# Tuning a helical minibinder against a HlyU family regulator

An arginine on a target loop lies within reach of both helices of this 65-residue minibinder. The target is a HlyU family transcriptional regulator from an unclassified Neptuniibacter, possibly just one domain of it. All structures and outcomes here are computed rather than measured, so real binding may differ.

Target sequence: MSLIKKISEFFTANKTEPESTSSFIEVEYNGYIIKPMPISEDAGYRVNGLIEKGEQSHRFIRADVLMEETQCADEMVRKAKCMIDQQGDTIFR

Starting binder: DKIILKKIIKILYYIQDKIEDAYYDIKDALEEAGDKELIKILKYIIKILDYIHYNIDYIIDKLLA

Co-folded model of the target and the binder:
Amino acid sequence: MSLIKKISEFFTANKTEPESTSSFIEVEYNGYIIKPMPISEDAGYRVNGLIEKGEQSHRFIRADVLMEETQCADEMVRKAKCMIDQQGDTIFR
Amino acid sequence: DKIILKKIIKILYYIQDKIEDAYYDIKDALEEAGDKELIKILKYIIKILDYIHYNIDYIIDKLLA
């Protein structure tokens, strides 16, 4: 009986992470990749994610906290598209 | 007028970027802080940044609507 087997059983039991709804689809927009990454907080989910283009990236966080995780991810995408429309590549400065 | 509006929106996004940077810097400082009074001050500063950030974001949304 090995400790490795006991640890593996523990990780297998934890393999069922929170619902698959916590895995959000990346959105391609005008050559940018928008990756929603809601942050769980006491009052809900904070709008958060990453915007990438090639090897460049911009960390995107807002003060908005929404009750629904999927709604939060959608709001991140909406705001990211607005910023891309207005700023373009200057978001990577 | 349209040119002025675009410059205002650009300035607001610039301020938003600086608030994002400050937010992450203070979060990093909170992870390293051991002094209880310092922790309280840093948490209070984050609340102020969130308030400012929310209002700037609201203004941007109104200007883009």

That arginine is target Arg62, and it begins with salt bridges to binder Glu20 on helix 1 and Asp57 on helix 2. Helix 1 also lies against the target strand carrying Arg59 and Ile61 and the target helix carrying Met83, Gln86 and Gln87. Every substitution below is in the binder, and each step is built on and compared with the best design so far, called the reference.

## Step 1: Lys10 to Pro

For predicted binding to the target, Lys10 to Pro is inconsequential. This helix 1 lysine only grazes target Gln87, and proline makes no lasting contact, while binder Asp50 picks up target Ala63. Proline usually strains a helix, but no net cost shows here. The starting design remains the reference.

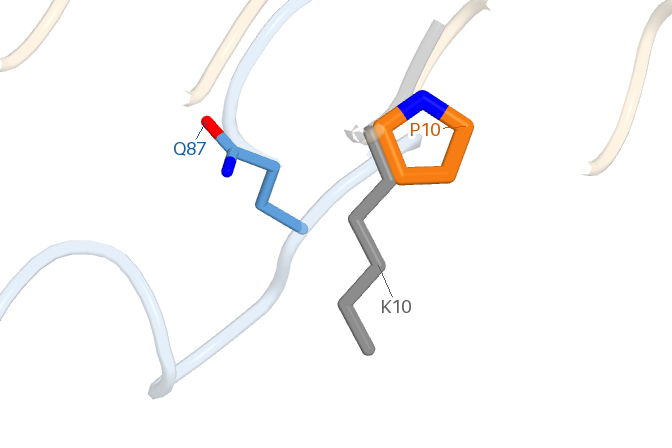
Binder Lys10 to Pro near target Gln87, with the old side chain in gray, the new one in orange and the target in blue. Only one of the repeated predictions is pictured each time, with dashes for its possible hydrogen bonds; the text counts only contacts that most of the models share.

## Step 2: His53 to Asn

The computed binding verdict on His53 to Asn: greatly improved. The helix 2 histidine rests against target Arg62 and Ala63, whereas asparagine only brushes these two and Ile61. Binder Asp50 gains packing against target Ala63, though the same gain brought no benefit in step 1. A smaller polar side chain may simply fit this loop better than a ring does. Asn53 is carried forward.

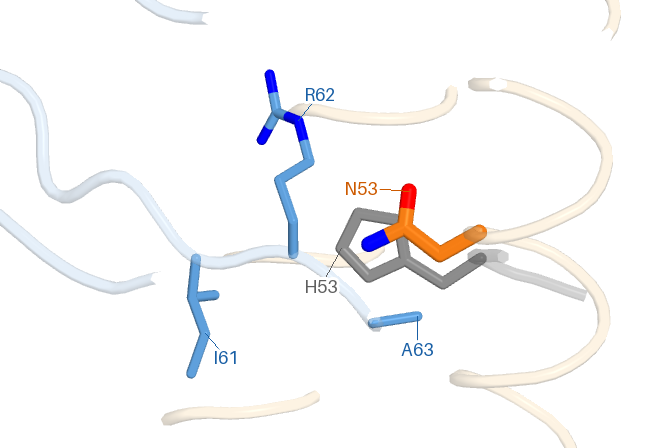
Binder His53 to Asn beside target Ile61, Arg62 and Ala63.

## Step 3: Asp17 to Glu

The modelled outcome of Asp17 to Glu for engagement of the target is an improvement. In the reference, this helix 1 aspartate has lost its initial salt bridge to target Arg93 and only skims target His58. Glutamate restores the bridge and lies against His58, and binder Tyr14 now meets the same arginine. The extra methylene probably gives the charge the reach it needs. Glu17 joins the reference.

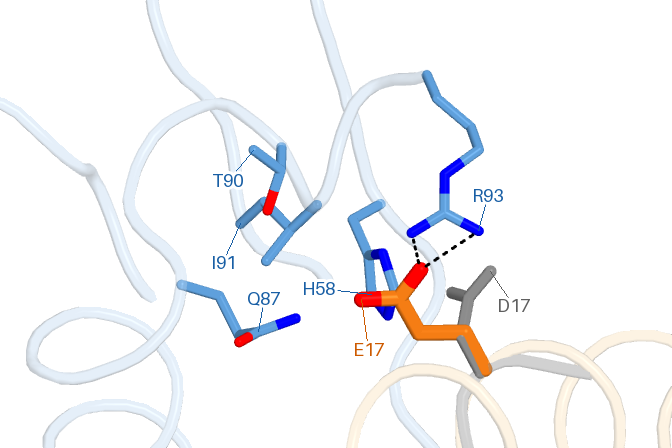
Binder Asp17 to Glu near target His58, Gln87 and Arg93, with the old binder laid onto the new pose.

## Step 4: Glu20 to Lys and Tyr23 to Arg

The expected effect on affinity of Glu20 to Lys with Tyr23 to Arg is strongly detrimental. On helix 1, Glu20 pairs with target Arg62 and hydrogen bonds to target His58 and the Ile61 backbone, while binder Tyr23 covers the side chain of that isoleucine. The variant cannot be placed reliably on the target. Repulsion between two new cations and an arginine-rich surface is a plausible cause, but their shares cannot be separated. Neither is kept.

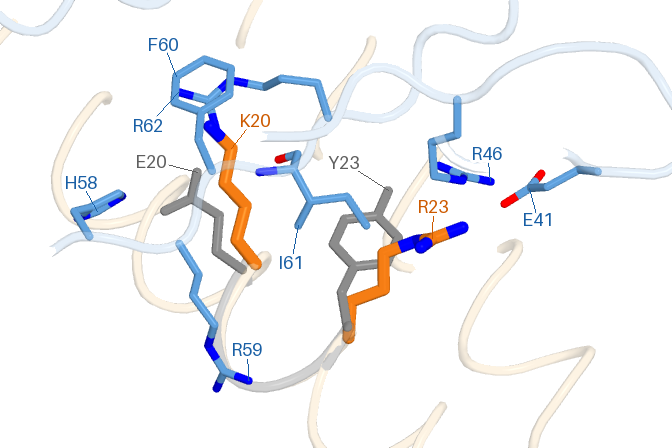
Binder Glu20 to Lys and Tyr23 to Arg, laid onto the reference pose near target His58, Ile61 and Arg62.

## Step 5: Leu42 to Ala and Tyr54 to Glu

For binding to the target, Leu42 to Ala with Tyr54 to Glu is predicted to be harmful. Both sit on helix 2. Alanine gives up a faint contact with target Phe11, and glutamate grazes target Ala63 much as tyrosine does. Such small differences do not explain the loss, and the reference stands.

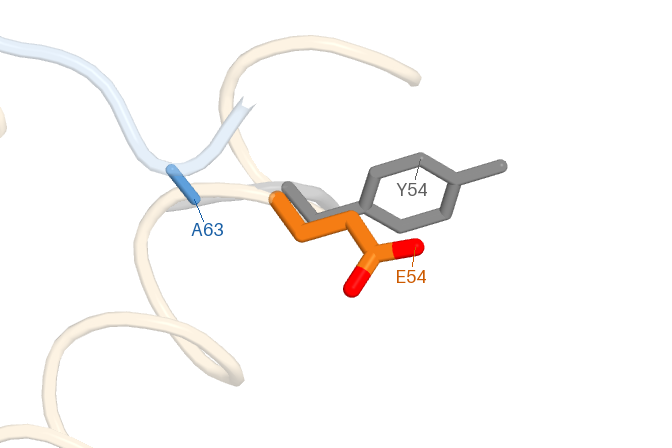
Binder Tyr54 to Glu beside target Ala63.

## Step 6: Asp57 to Trp

The modelled binding verdict on Asp57 to Trp: much worse. This helix 2 aspartate forms salt bridges with target Arg62 and Lys79, despite the like charge of target Asp64 nearby. With tryptophan, no dependable binding mode emerges. The likely reason is that a bulky neutral ring crowds the two basic residues without balancing their charge. Asp57 stays.

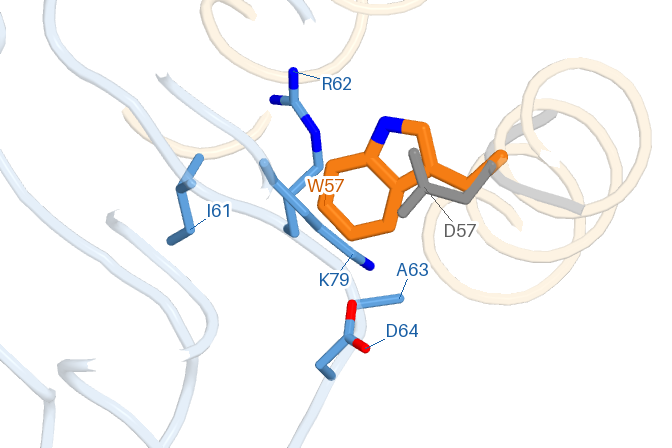
Binder Asp57 to Trp, laid onto the reference pose near target Arg62, Asp64 and Lys79.

## Step 7: Lys10 to Pro

Tried on the current reference, Lys10 to Pro brings no appreciable change in predicted engagement of the target. Here the lysine hydrogen bonds to the backbone of target Gln86. Proline trades that for a glancing contact with target Gln87, and binder Tyr14 loses touch with target Arg93. Both lost contacts therefore seem dispensable. The reference keeps its lysine.

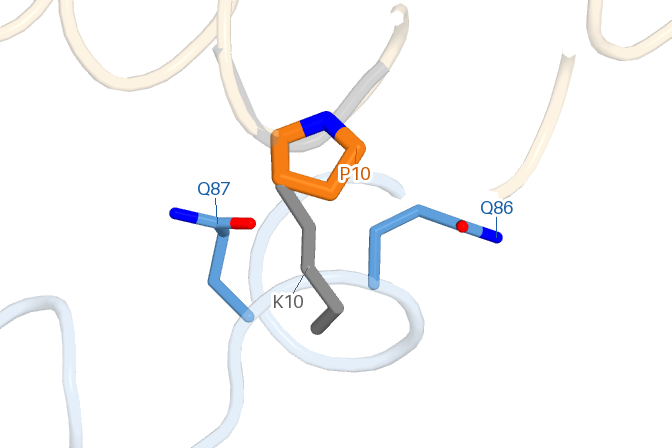
Binder Lys10 to Pro near target Gln86 and Gln87.

## Step 8: Tyr24 to Thr and Leu64 to Asn

The computed effect on affinity of Tyr24 to Thr with Leu64 to Asn is severely detrimental. From helix 1, Tyr24 lies across target Arg59 and Ile61 and hydrogen bonds to target Asn48 and the Phe60 backbone. Threonine retains only the Arg59 contact. At the end of helix 2, Asn64 replaces leucine's packing against target Gln86 with a hydrogen bond.

The pose shifts, adding hydrogen bonds from binder Tyr13 to target Gln86 and from binder Asn53 to the target Ile61 backbone. These apparently fail to repay what is lost, although neither substitution can be blamed alone. Both are dropped.

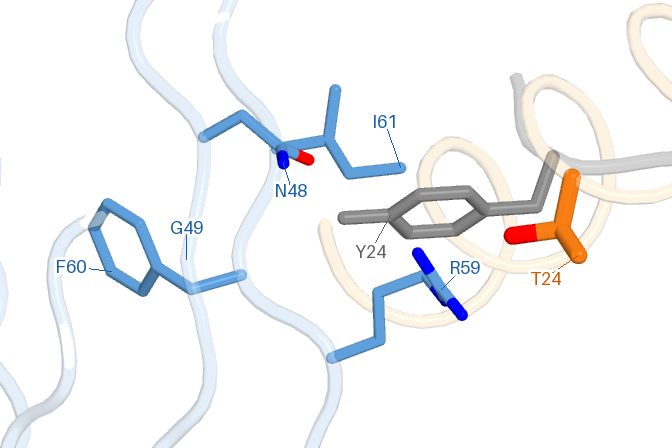
Binder Tyr24 to Thr near target Asn48, Arg59, Phe60 and Ile61.

## Step 9: Asp28 to Trp and Ala33 to Val

For modelled binding, Asp28 to Trp with Ala33 to Val is harmful. Position 28 on helix 1 has no stable target contact with either side chain. In the binder's loop, valine settles against target Phe10, which alanine hardly reaches. The contacts leave the decline unexplained, and the reference is unchanged.

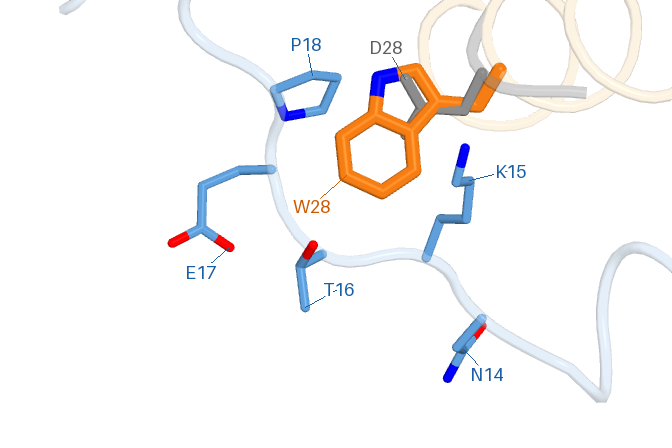
Binder Asp28 to Trp with the target stretch from Asn14 to Pro18.

## Step 10: Leu30 to Met

The predicted binding verdict on Leu30 to Met: steady. Neither side chain makes a persistent target contact from this helix 1 position, and the two are similarly hydrophobic, which probably accounts for the tolerance. Leu30 is retained.

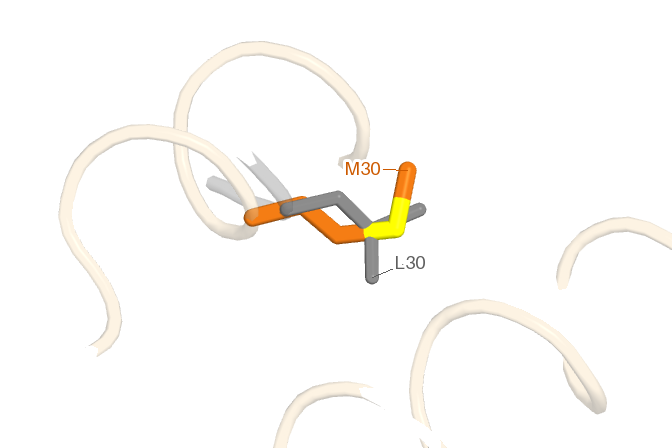
Binder Leu30 to Met, with no target residue close enough to draw.

## Step 11: Lys18 to Ile and Leu38 to Val

The expected outcome of Lys18 to Ile with Leu38 to Val is essentially no change in target engagement. Position 18 on helix 1 holds no target contact before or after. On helix 2, the shorter valine loses leucine's packing against target Ile7 and Phe10, suggesting that this contact near the target's N-terminus adds little. Neither substitution is adopted.

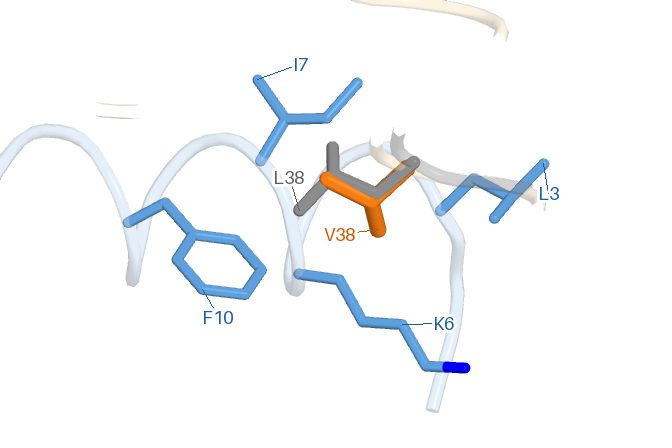
Binder Leu38 to Val near target Leu3, Lys6, Ile7 and Phe10.

## Step 12: Glu32 to Ala and Leu64 to Glu

The predicted effect on affinity of Glu32 to Ala with Leu64 to Glu is detrimental. Alanine removes a marginal contact between helix 1 and target Phe10. Glu64 only skims target Cys82 and Gln86, where leucine sits snugly against Gln86. As in step 8, a polar residue at binder position 64 accompanies a loss, but again it comes with a second substitution. The reference holds.

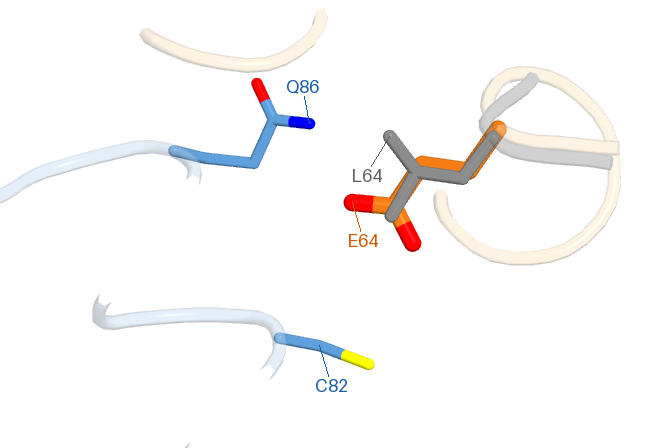
Binder Leu64 to Glu beside target Cys82 and Gln86.

## Step 13: Ile41 to Gln

For computed binding to the target, Ile41 to Gln makes little difference. The helix 2 isoleucine leans on target Leu3, and glutamine lets that contact go. This agrees with step 11 that some packing against the target's N-terminal segment is expendable. Ile41 stays in the reference.

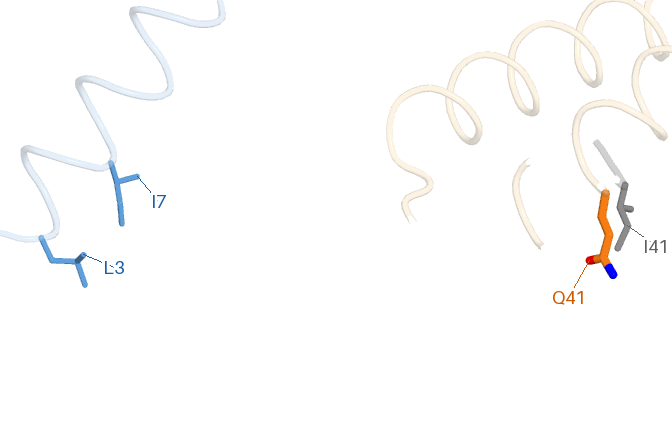
Binder Ile41 to Gln near target Leu3 and Ile7.

## Step 14: Gln16 to Leu and Asp57 to Glu

The modelled binding verdict on Gln16 to Leu with Asp57 to Glu: improved. On helix 1, leucine gives up glutamine's hydrogen bond to target Arg62 but still lies against it. On helix 2, glutamate keeps the salt bridges to target Arg62 and Lys79 and adds packing against both, while remaining close to target Asp64. Binder Asn53 now nestles against target Arg62 and Ala63 and hydrogen bonds to the Ala63 backbone.

Arginine and lysine have nonpolar stems as well as charged tips, so closer packing with the charge pairing intact may explain the gain. Neither substitution is tested alone, and both enter the reference.

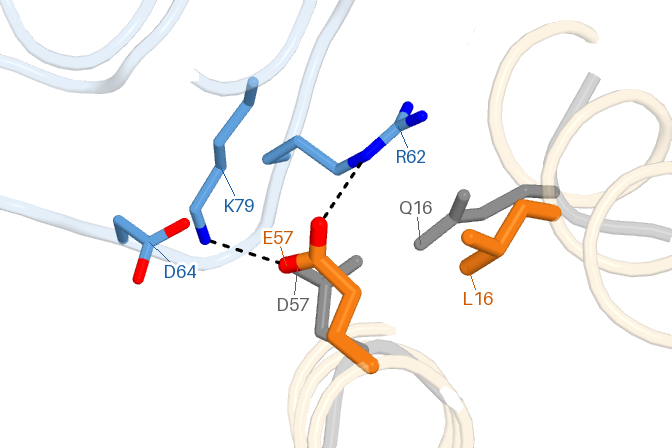
Binder Gln16 to Leu and Asp57 to Glu around target Arg62, Asp64 and Lys79.

## Step 15: Tyr24 to Trp

The outcome of Tyr24 to Trp for engagement of the target is a predicted loss. Tryptophan still covers target Arg59 and Ile61, but the hydrogen bonds to target Asn48 and the Phe60 backbone disappear. Threonine loses the same bonds in step 8, which suggests that this spot rewards a hydroxyl held out at the tip of a ring. Tyr24 is kept.

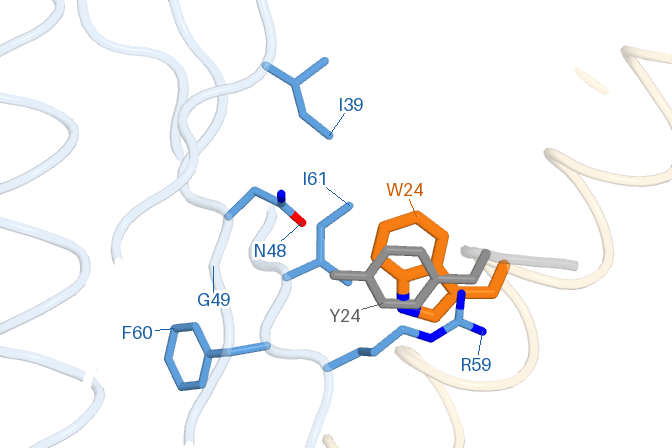
Binder Tyr24 to Trp near target Asn48, Arg59, Phe60 and Ile61.

## Step 16: Tyr13 to Phe and Glu20 to Ile

The expected effect on affinity of Tyr13 to Phe with Glu20 to Ile is highly detrimental. In the reference, Tyr13 on helix 1 rests on target Met83, Gln86 and Gln87, while binder Glu20 links target His58, Ile61 and Arg62. The variant has no trustworthy placement. Phenylalanine removes only a hydroxyl, whereas isoleucine removes a whole polar network, so position 20 is the likelier cause, though that is unproven. The reference is unchanged.

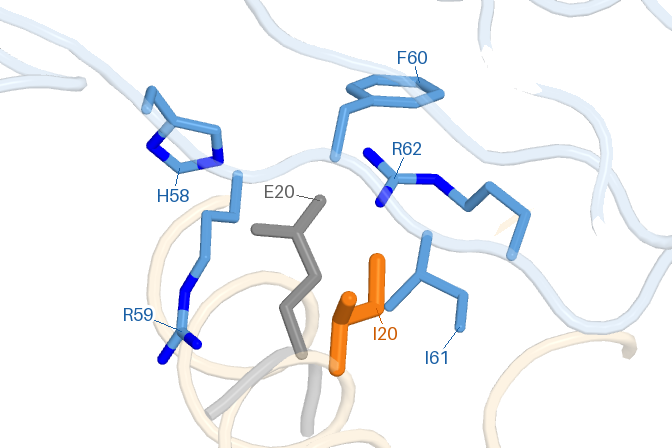
Binder Glu20 to Ile, laid onto the reference pose along target His58 to Arg62.

## Step 17: Glu57 to Lys

For predicted binding, Glu57 to Lys is very harmful. A positive charge replaces the carboxylate that bridges target Arg62 and Lys79, and no convincing complex results. Lysine could in principle pair with target Asp64, but the basic neighbours appear to dominate. Together with step 6, this points to a need for an acid here. Glu57 stays.

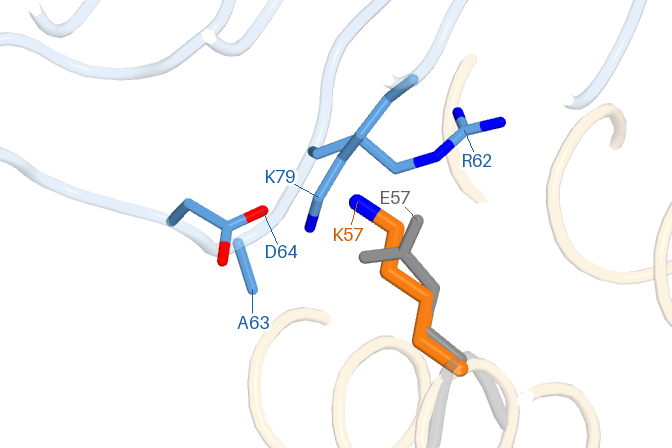
Binder Glu57 to Lys, laid onto the reference pose near target Arg62, Asp64 and Lys79.

## The resulting design

The best design carries four substitutions: Gln16 to Leu, Asp17 to Glu, His53 to Asn and Asp57 to Glu. It is predicted to bind far better than the start, and its interface is modelled with confidence.

Final binder: DKIILKKIIKILYYILEKIEDAYYDIKDALEEAGDKELIKILKYIIKILDYINYNIEYIIDKLLA

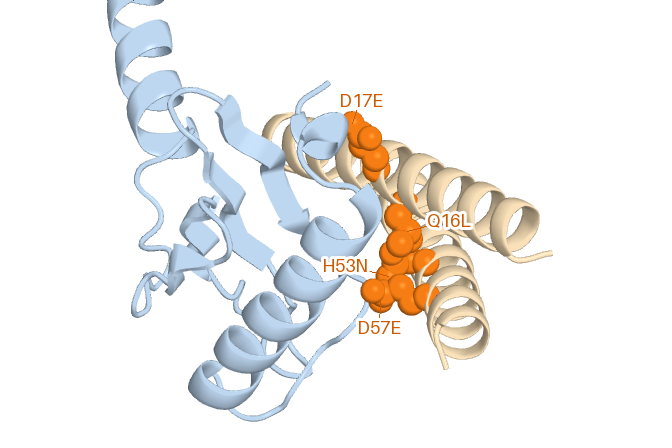
The whole final complex, with the target in pale blue, the binder in pale orange and the side chains that differ from the start as orange spheres.

## What this target wants from a binder

The predictions favor acidic side chains placed against the target's basic residues. Binder Glu20 and Glu57 both engage target Arg62, and Glu57 also reaches target Lys79. At binder position 17, glutamate serves target Arg93 better than the shorter aspartate. Beside the target's Arg62 loop, a compact asparagine at binder position 53 is strongly preferred to histidine, and leucine at 16 suits at least in combination with Glu57.

Around this charged centre, the models favor tyrosine at binder position 24, where it both covers the target strand and hydrogen bonds to it. Binder Tyr13, Tyr23 and Leu64 supply packing that seems worth preserving, although each is changed only as part of a pair. Binder positions 10, 18, 30, 38 and 41 tolerate the substitutions tried.

The predictions argue against a positive or bulky neutral residue at binder position 57 and against replacing Tyr24, even with a larger aromatic. On the less direct evidence of paired substitutions, they also argue against removing the acid at 20 or making 64 polar.